Designing a nanobody against small nuclear ribonucleoprotein Sm D2

The target was small nuclear ribonucleoprotein Sm D2: QEDEEEFQKGPLSVLMHSVKNNSQVLINVRNNHKLLARVKAFDRHCNMVLENVKEMWTEVPKSGKGKKAAKPVNKDRFVSKMFLRGDSVIIVMRNP

The starting nanobody was: EVQLVESGGGLVQAGGSLRLSCVASGIRIGKYFMAWYRQPPGNERDWVATISDDGAFYADSVKGRFTVSRDNAKNTLYLQMNSLEPEDTATYYCWDSADDIWGQGTLVTVSS

Every structure and every verdict on binding here came from a computed prediction of the interface, not from measurement.

The first step changed tryptophan 95 to aspartate in the nanobody's CDR3, numbering each chain sequentially. The bottom line was that predicted binding stayed about the same. The indole had rested against the target's Asn47, Phe83 and Arg85, whereas the aspartate formed a salt bridge with Arg85. The binder's Ala35 and Ser97 picked up contact with target Phe83, and Ser97 gained a backbone hydrogen bond to target Asn47, although binder Phe33 lost target Val49. Gains and losses may have cancelled, and the starting design remained the incumbent.

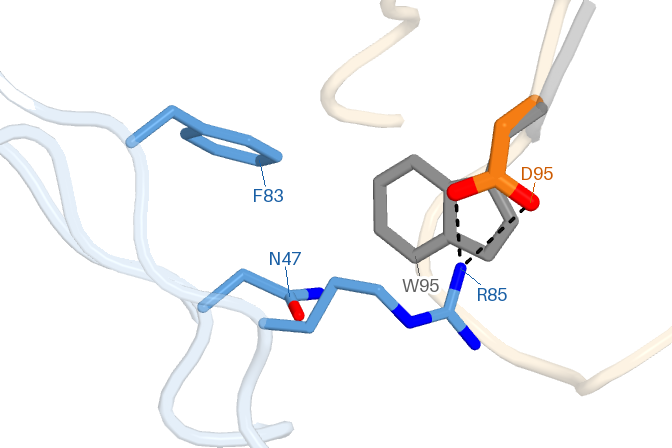
Tryptophan 95 to aspartate, with the old side chain in gray, the new one in orange, and target Asn47, Phe83 and Arg85 in blue. The close-ups each come from a single predicted structure, whose polar contacts are dashed; only those that persist from model to model count as bonds in the text.

The second step combined tyrosine 58 to phenylalanine in CDR2 with aspartate 100 to asparagine in CDR3. The model indicated improved binding, and both replacements were carried forward. Either ring at 58 only grazed the target's Lys81. Binder Asp100 had formed a salt bridge with target Arg85, but sat near the like charge of target Asp87; the neutral amide gave up the bridge and hydrogen-bonded to Asp87. Relief of that repulsion was a plausible explanation, though the replacements were not tested separately.

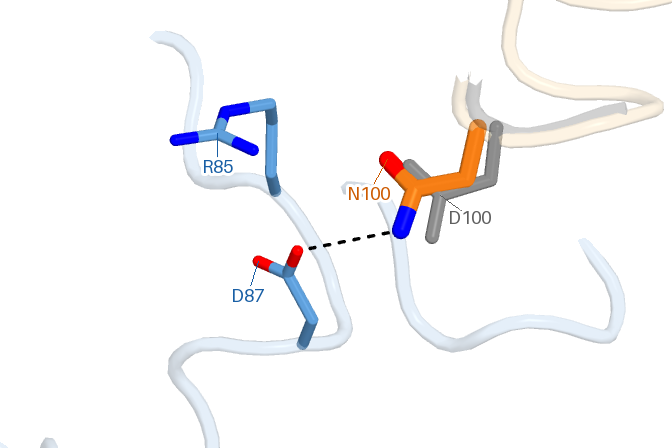
Aspartate 100 to asparagine, beside target Arg85 and Asp87.

Next came alanine 98 to glutamate, in CDR3. Relative to the incumbent, predicted binding improved, and the glutamate was kept. The alanine had made no consistent contact, but the longer, acidic side chain reached Arg44 in a target loop and formed a salt bridge. Binder Tyr37 also settled against target Arg85. The benefit probably came from adding a charge pair at a position with no existing contact to sacrifice.

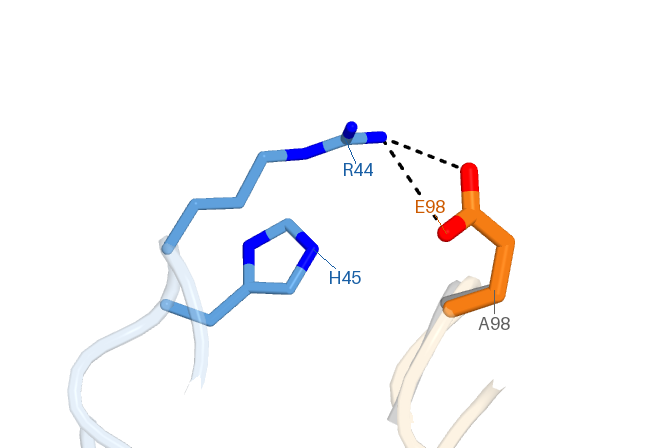
Alanine 98 to glutamate, with target Arg44 and His45.

The fourth step paired phenylalanine 33 to tyrosine in CDR1 with serine 97 to glycine in CDR3. The modelled interaction lost a great deal of strength, and neither was retained. Binder Phe33 had nestled among the target's Ala41, Phe42, Asp43, Asn47, Val49 and Phe83, all on strands, while binder Ser97 had skimmed target Asp43, His45 and Asn47. The variant could not be placed reliably, so either an extra hydroxyl in a snug site or a more flexible loop might have been responsible.

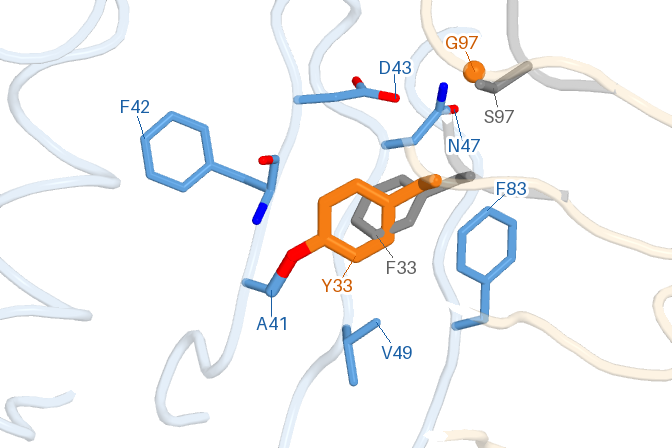
Phenylalanine 33 to tyrosine and serine 97 to glycine, with target Ala41, Phe42, Asp43, Asn47, Val49 and Phe83.

Changing asparagine 100 to isoleucine was predicted to strongly disfavor complex formation, and the asparagine stayed. In this incumbent the amide only brushed the target's Asp87, and the variant gave no trustworthy bound arrangement. A branched hydrocarbon may be a poor neighbor for a carboxylate, but so light a contact did not account for so large a loss.

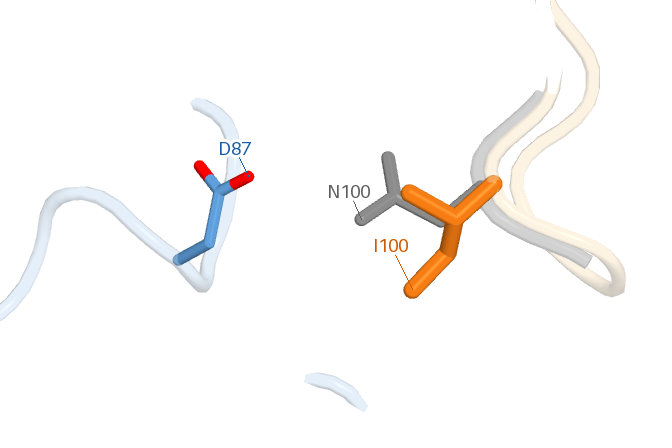
Asparagine 100 to isoleucine, overlaid on the earlier design's pose beside target Asp87.

For serine 97 to alanine, the verdict was much poorer predicted binding, so the incumbent stood. Both side chains made only glancing contact with the target's Asp43, His45 and Asn47, yet the nanobody shifted on the target. The contacts did not explain this; the replacement may have altered the shape that CDR3 preferred.

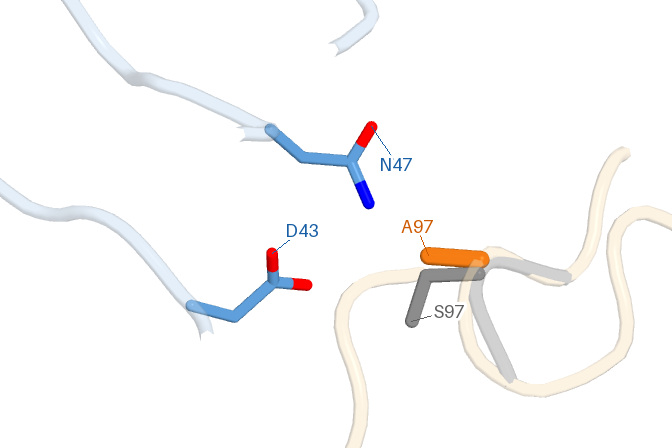
Serine 97 to alanine, near target Asp43 and Asn47.

With phenylalanine 58 to leucine, the model reported essentially unaltered binding, and the replacement was not adopted. Like the ring, the leucine lay at the margin of the target's Lys81. Elsewhere, binder Asp54 gained contact with target Ala41, and binder Trp95 lost contact with target Asn47. An aromatic ring appeared dispensable at this peripheral position.

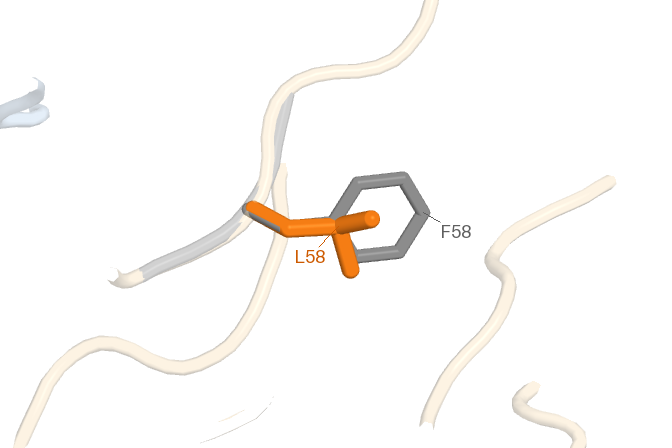
Phenylalanine 58 to leucine, with no target residue close enough to be drawn.

The eighth step changed asparagine 100 to serine. Against the incumbent, computed binding deteriorated sharply, and the serine was dropped. No dependable complex emerged to compare with the asparagine's faint contact with target Asp87. Since a small polar residue had fared as badly as isoleucine, polarity alone seemed insufficient. The reach or shape of the side chain might have mattered as well.

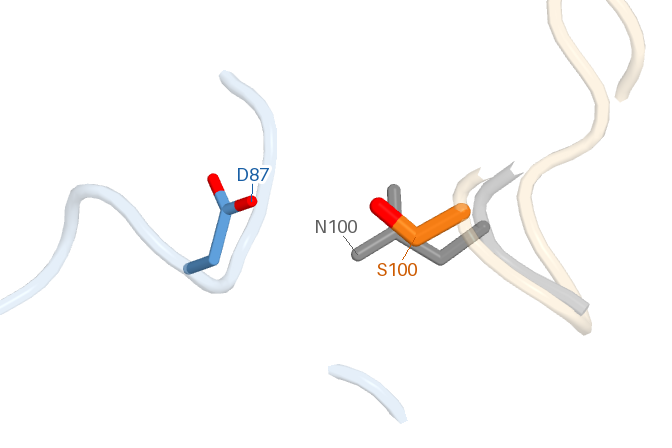
Asparagine 100 to serine, overlaid on the earlier design's pose beside target Asp87.

The variant carrying phenylalanine 57 to leucine, in CDR2, made a far weaker predicted interaction than the incumbent and was set aside. Leucine still met the target's Val49, as the ring had, but the binder's framework Trp47 came away from target Lys81 and Met82. This suggested that the broad, flat ring supported neighboring packing on the target's strands in a way that a smaller, branched side chain could not.

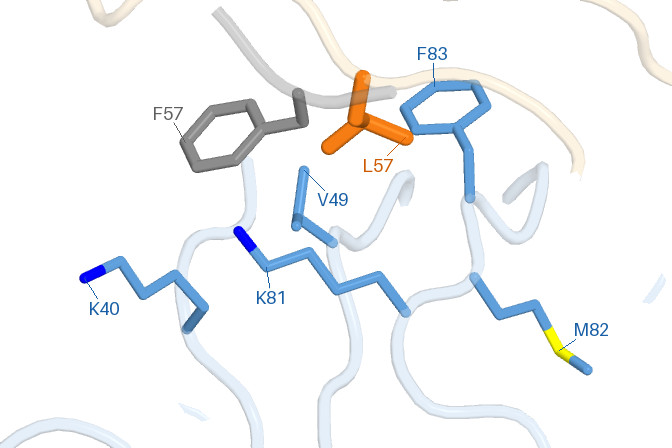
Phenylalanine 57 to leucine, with target Lys40, Val49, Lys81, Met82 and Phe83.

Also in CDR2, glycine 55 to arginine was expected to favor complex formation, and this variant became the incumbent. The glycine had no lasting contact, whereas the arginine lay against the target's Lys40, bringing like charges close. Binder Glu98 also gained a hydrogen bond to target His45. Arginine and lysine have long aliphatic stems that can touch while their charged tips remain solvated, so the packing and the new hydrogen bond may have outweighed the repulsion.

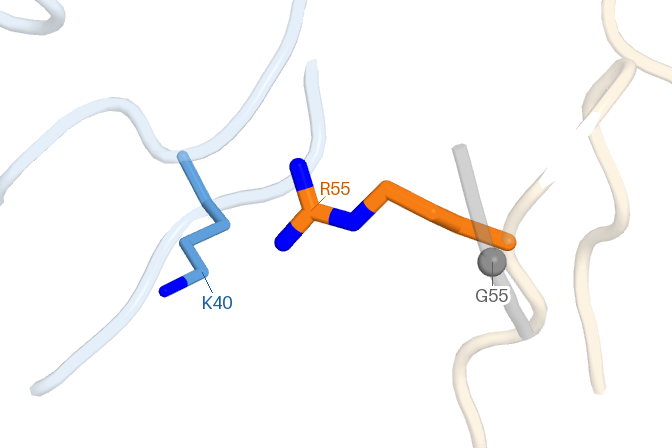
Glycine 55 to arginine, beside target Lys40.

The eleventh step joined phenylalanine 33 to leucine with arginine 55 to serine. The upshot was much poorer predicted binding, and both were discarded. Of the ring's target partners, leucine kept Phe42 and Asp43 but lost Ala41, Asn47, Val49 and Phe83, while the serine no longer reached target Lys40. In CDR3, Ser97 gained a hydrogen bond to target Asp43 and Glu98 a backbone one to target His45, but Asn100 lost the one it had been making to target Asp87. Reduced packing was a likely cause, though this step could not divide the cost between the replacements.

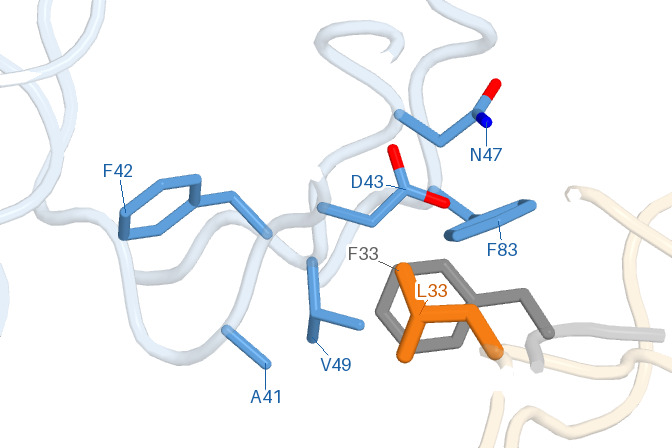
Phenylalanine 33 to leucine, among target Ala41, Phe42, Asp43, Asn47, Val49 and Phe83.

For phenylalanine 58 to glutamine, the model returned about the same binding, and the phenylalanine remained. Contact with the target's Lys81 stayed marginal, and binder Asp60 gained a hydrogen bond to the backbone of target Ser80. With aromatic, aliphatic and polar side chains performing alike, position 58 seemed to contribute little.

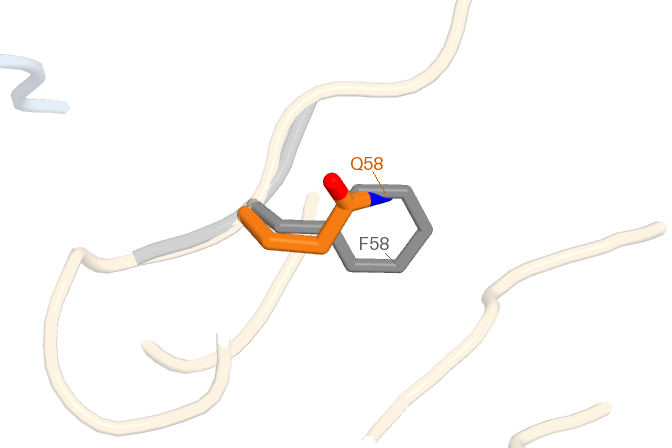
Phenylalanine 58 to glutamine, with no target residue near enough to show.

Then serine 97 to glycine was combined with asparagine 100 to aspartate. Relative to the incumbent, predicted binding held roughly steady, and neither was taken up. Glycine still skimmed the target's His45 and Asn47, though no longer Asp43. Aspartate restored both the salt bridge to target Arg85 and the like-charge approach to target Asp87. Being nearly identical in shape to asparagine, it may have fitted where isoleucine and serine did not, although opposing effects of the paired replacements could not be excluded.

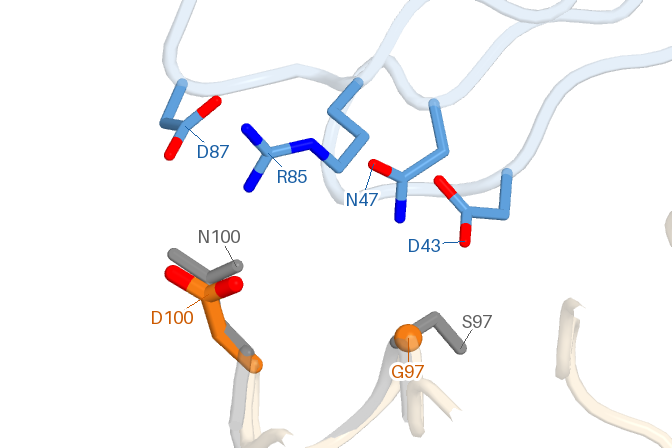
Asparagine 100 to aspartate and serine 97 to glycine, with target Asp43, Asn47, Arg85 and Asp87.

With tryptophan 95 to tyrosine, the computed interaction lost strength, and the tryptophan was retained. The smaller ring kept the target's Arg85 but let go of Asn47 and Phe83. Elsewhere, binder Ala35, Phe57 and Glu98 gained packing against target Phe83, Ala41 and His45, respectively, while binder Phe33, Phe57 and Trp102 lost it against target Val49, Lys81 and Arg85. Tyrosine perhaps surrendered the indole's coverage without the compensating salt bridge that aspartate had offered in the starting design.

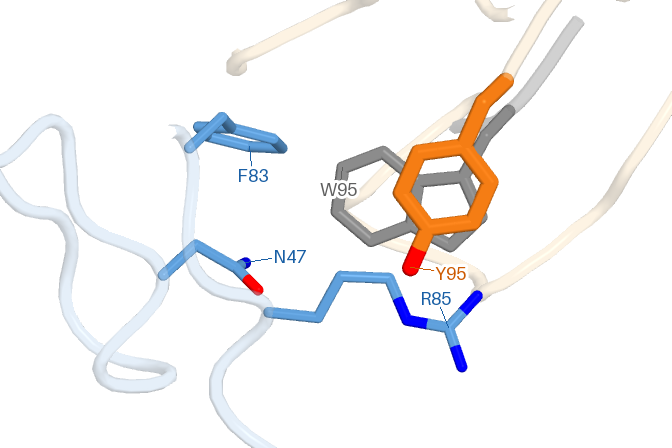
Tryptophan 95 to tyrosine, with target Asn47, Phe83 and Arg85.

Back in CDR1, phenylalanine 33 to aspartate was predicted to weigh heavily against complex formation, and it was rejected. The model found no convincing placement for the variant. The ring had covered a patch that included the target's nonpolar Ala41, Val49 and Phe83. A short carboxylate would presumably have left that surface uncovered while putting negative charge near target Asp43.

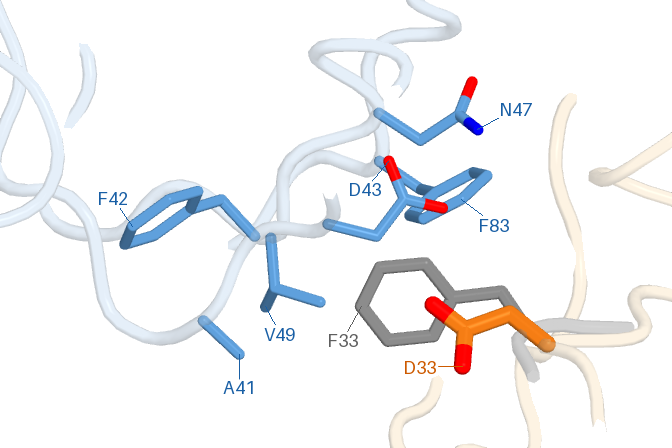
Phenylalanine 33 to aspartate, overlaid on the earlier design's pose among target Ala41, Phe42, Asp43, Asn47, Val49 and Phe83.

For phenylalanine 33 to tyrosine on its own, the result was much poorer predicted binding, leaving the incumbent in place. The tyrosine hydrogen-bonded to the backbone of target Phe42 and still contacted the target's Phe42, Asp43 and Phe83, but lost Ala41, Asn47 and Val49. The nanobody moved, separating its Arg55 from target Lys40 and its Phe57 from target Lys81, and breaking the hydrogen bond from its Glu98 to target His45. Accommodating the hydroxyl apparently cost more than the new bond repaid, and this could have sufficed to explain the fourth step.

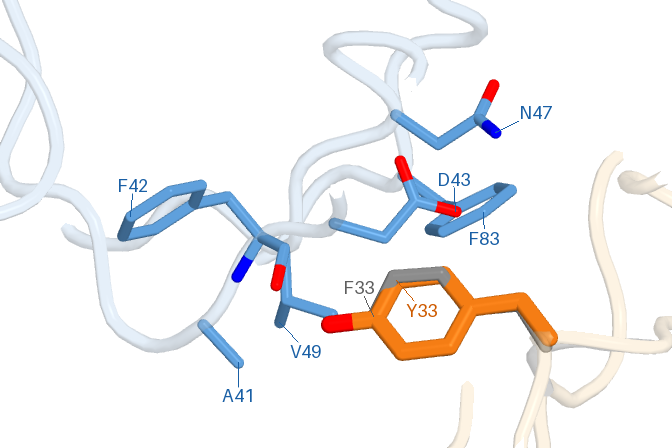
Phenylalanine 33 to tyrosine, among target Ala41, Phe42, Asp43, Asn47, Val49 and Phe83.

For phenylalanine 33 to leucine alone, the model indicated impaired binding, and the phenylalanine was kept. Of the ring's partners, leucine held only the target's Phe83. Binder Tyr37 gained contact with target Phe83, binder Thr50 met target Val49, and binder Arg55 hydrogen-bonded to the backbone of target Lys40, while binder Phe57 lost target Lys81. Hydrophobicity without the ring's shape seemed inadequate. The loss was milder than when serine had also replaced Arg55, which supported a contribution from the arginine.

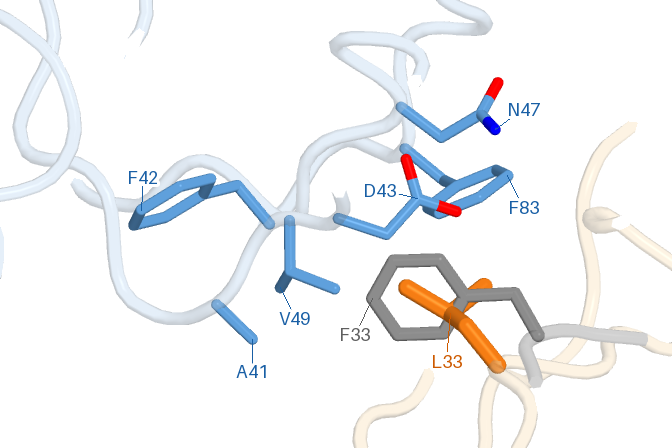
Phenylalanine 33 to leucine, with target Ala41, Phe42, Asp43, Asn47, Val49 and Phe83.

The best design overall was the incumbent from the tenth step, carrying tyrosine 58 to phenylalanine, aspartate 100 to asparagine, alanine 98 to glutamate and glycine 55 to arginine. It was predicted to bind far better than the starting nanobody, with a confidently modelled interface.

Its sequence was: EVQLVESGGGLVQAGGSLRLSCVASGIRIGKYFMAWYRQPPGNERDWVATISDDRAFFADSVKGRFTVSRDNAKNTLYLQMNSLEPEDTATYYCWDSEDNIWGQGTLVTVSS

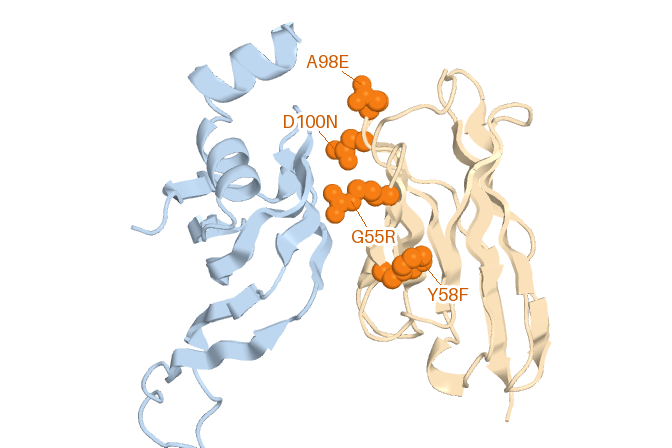
The whole final complex, with the target in pale blue, the binder in pale orange, and side chains that differ from the start as orange spheres.

Taken together, the predictions favored a binder that laid aromatic side chains across the target's strands around Val49 and Phe83. Binder position 33 did best with phenylalanine, as did 57, and tryptophan at 95 spanned the target's Asn47, Phe83 and Arg85, although aspartate there was tolerated in the starting design. The binder's Trp47 and Thr50 also met target Phe83, and its Tyr37 and Trp102 met target Arg85, but none of these was varied.

Around that core, the predictions favored long side chains that reached new partners: glutamate at binder position 98 for target Arg44 and His45, and arginine at 55 for target Lys40, each despite a nearby like charge. Asparagine suited binder position 100, facing target Asp87, and serine suited 97, with aspartate and glycine together an acceptable alternative. Position 58 was permissive. The replacements to avoid, on these predictions, were tyrosine, leucine or aspartate at 33, leucine at 57, tyrosine at 95, alanine at 97, and isoleucine or serine at 100, even though several of them looked conservative on paper.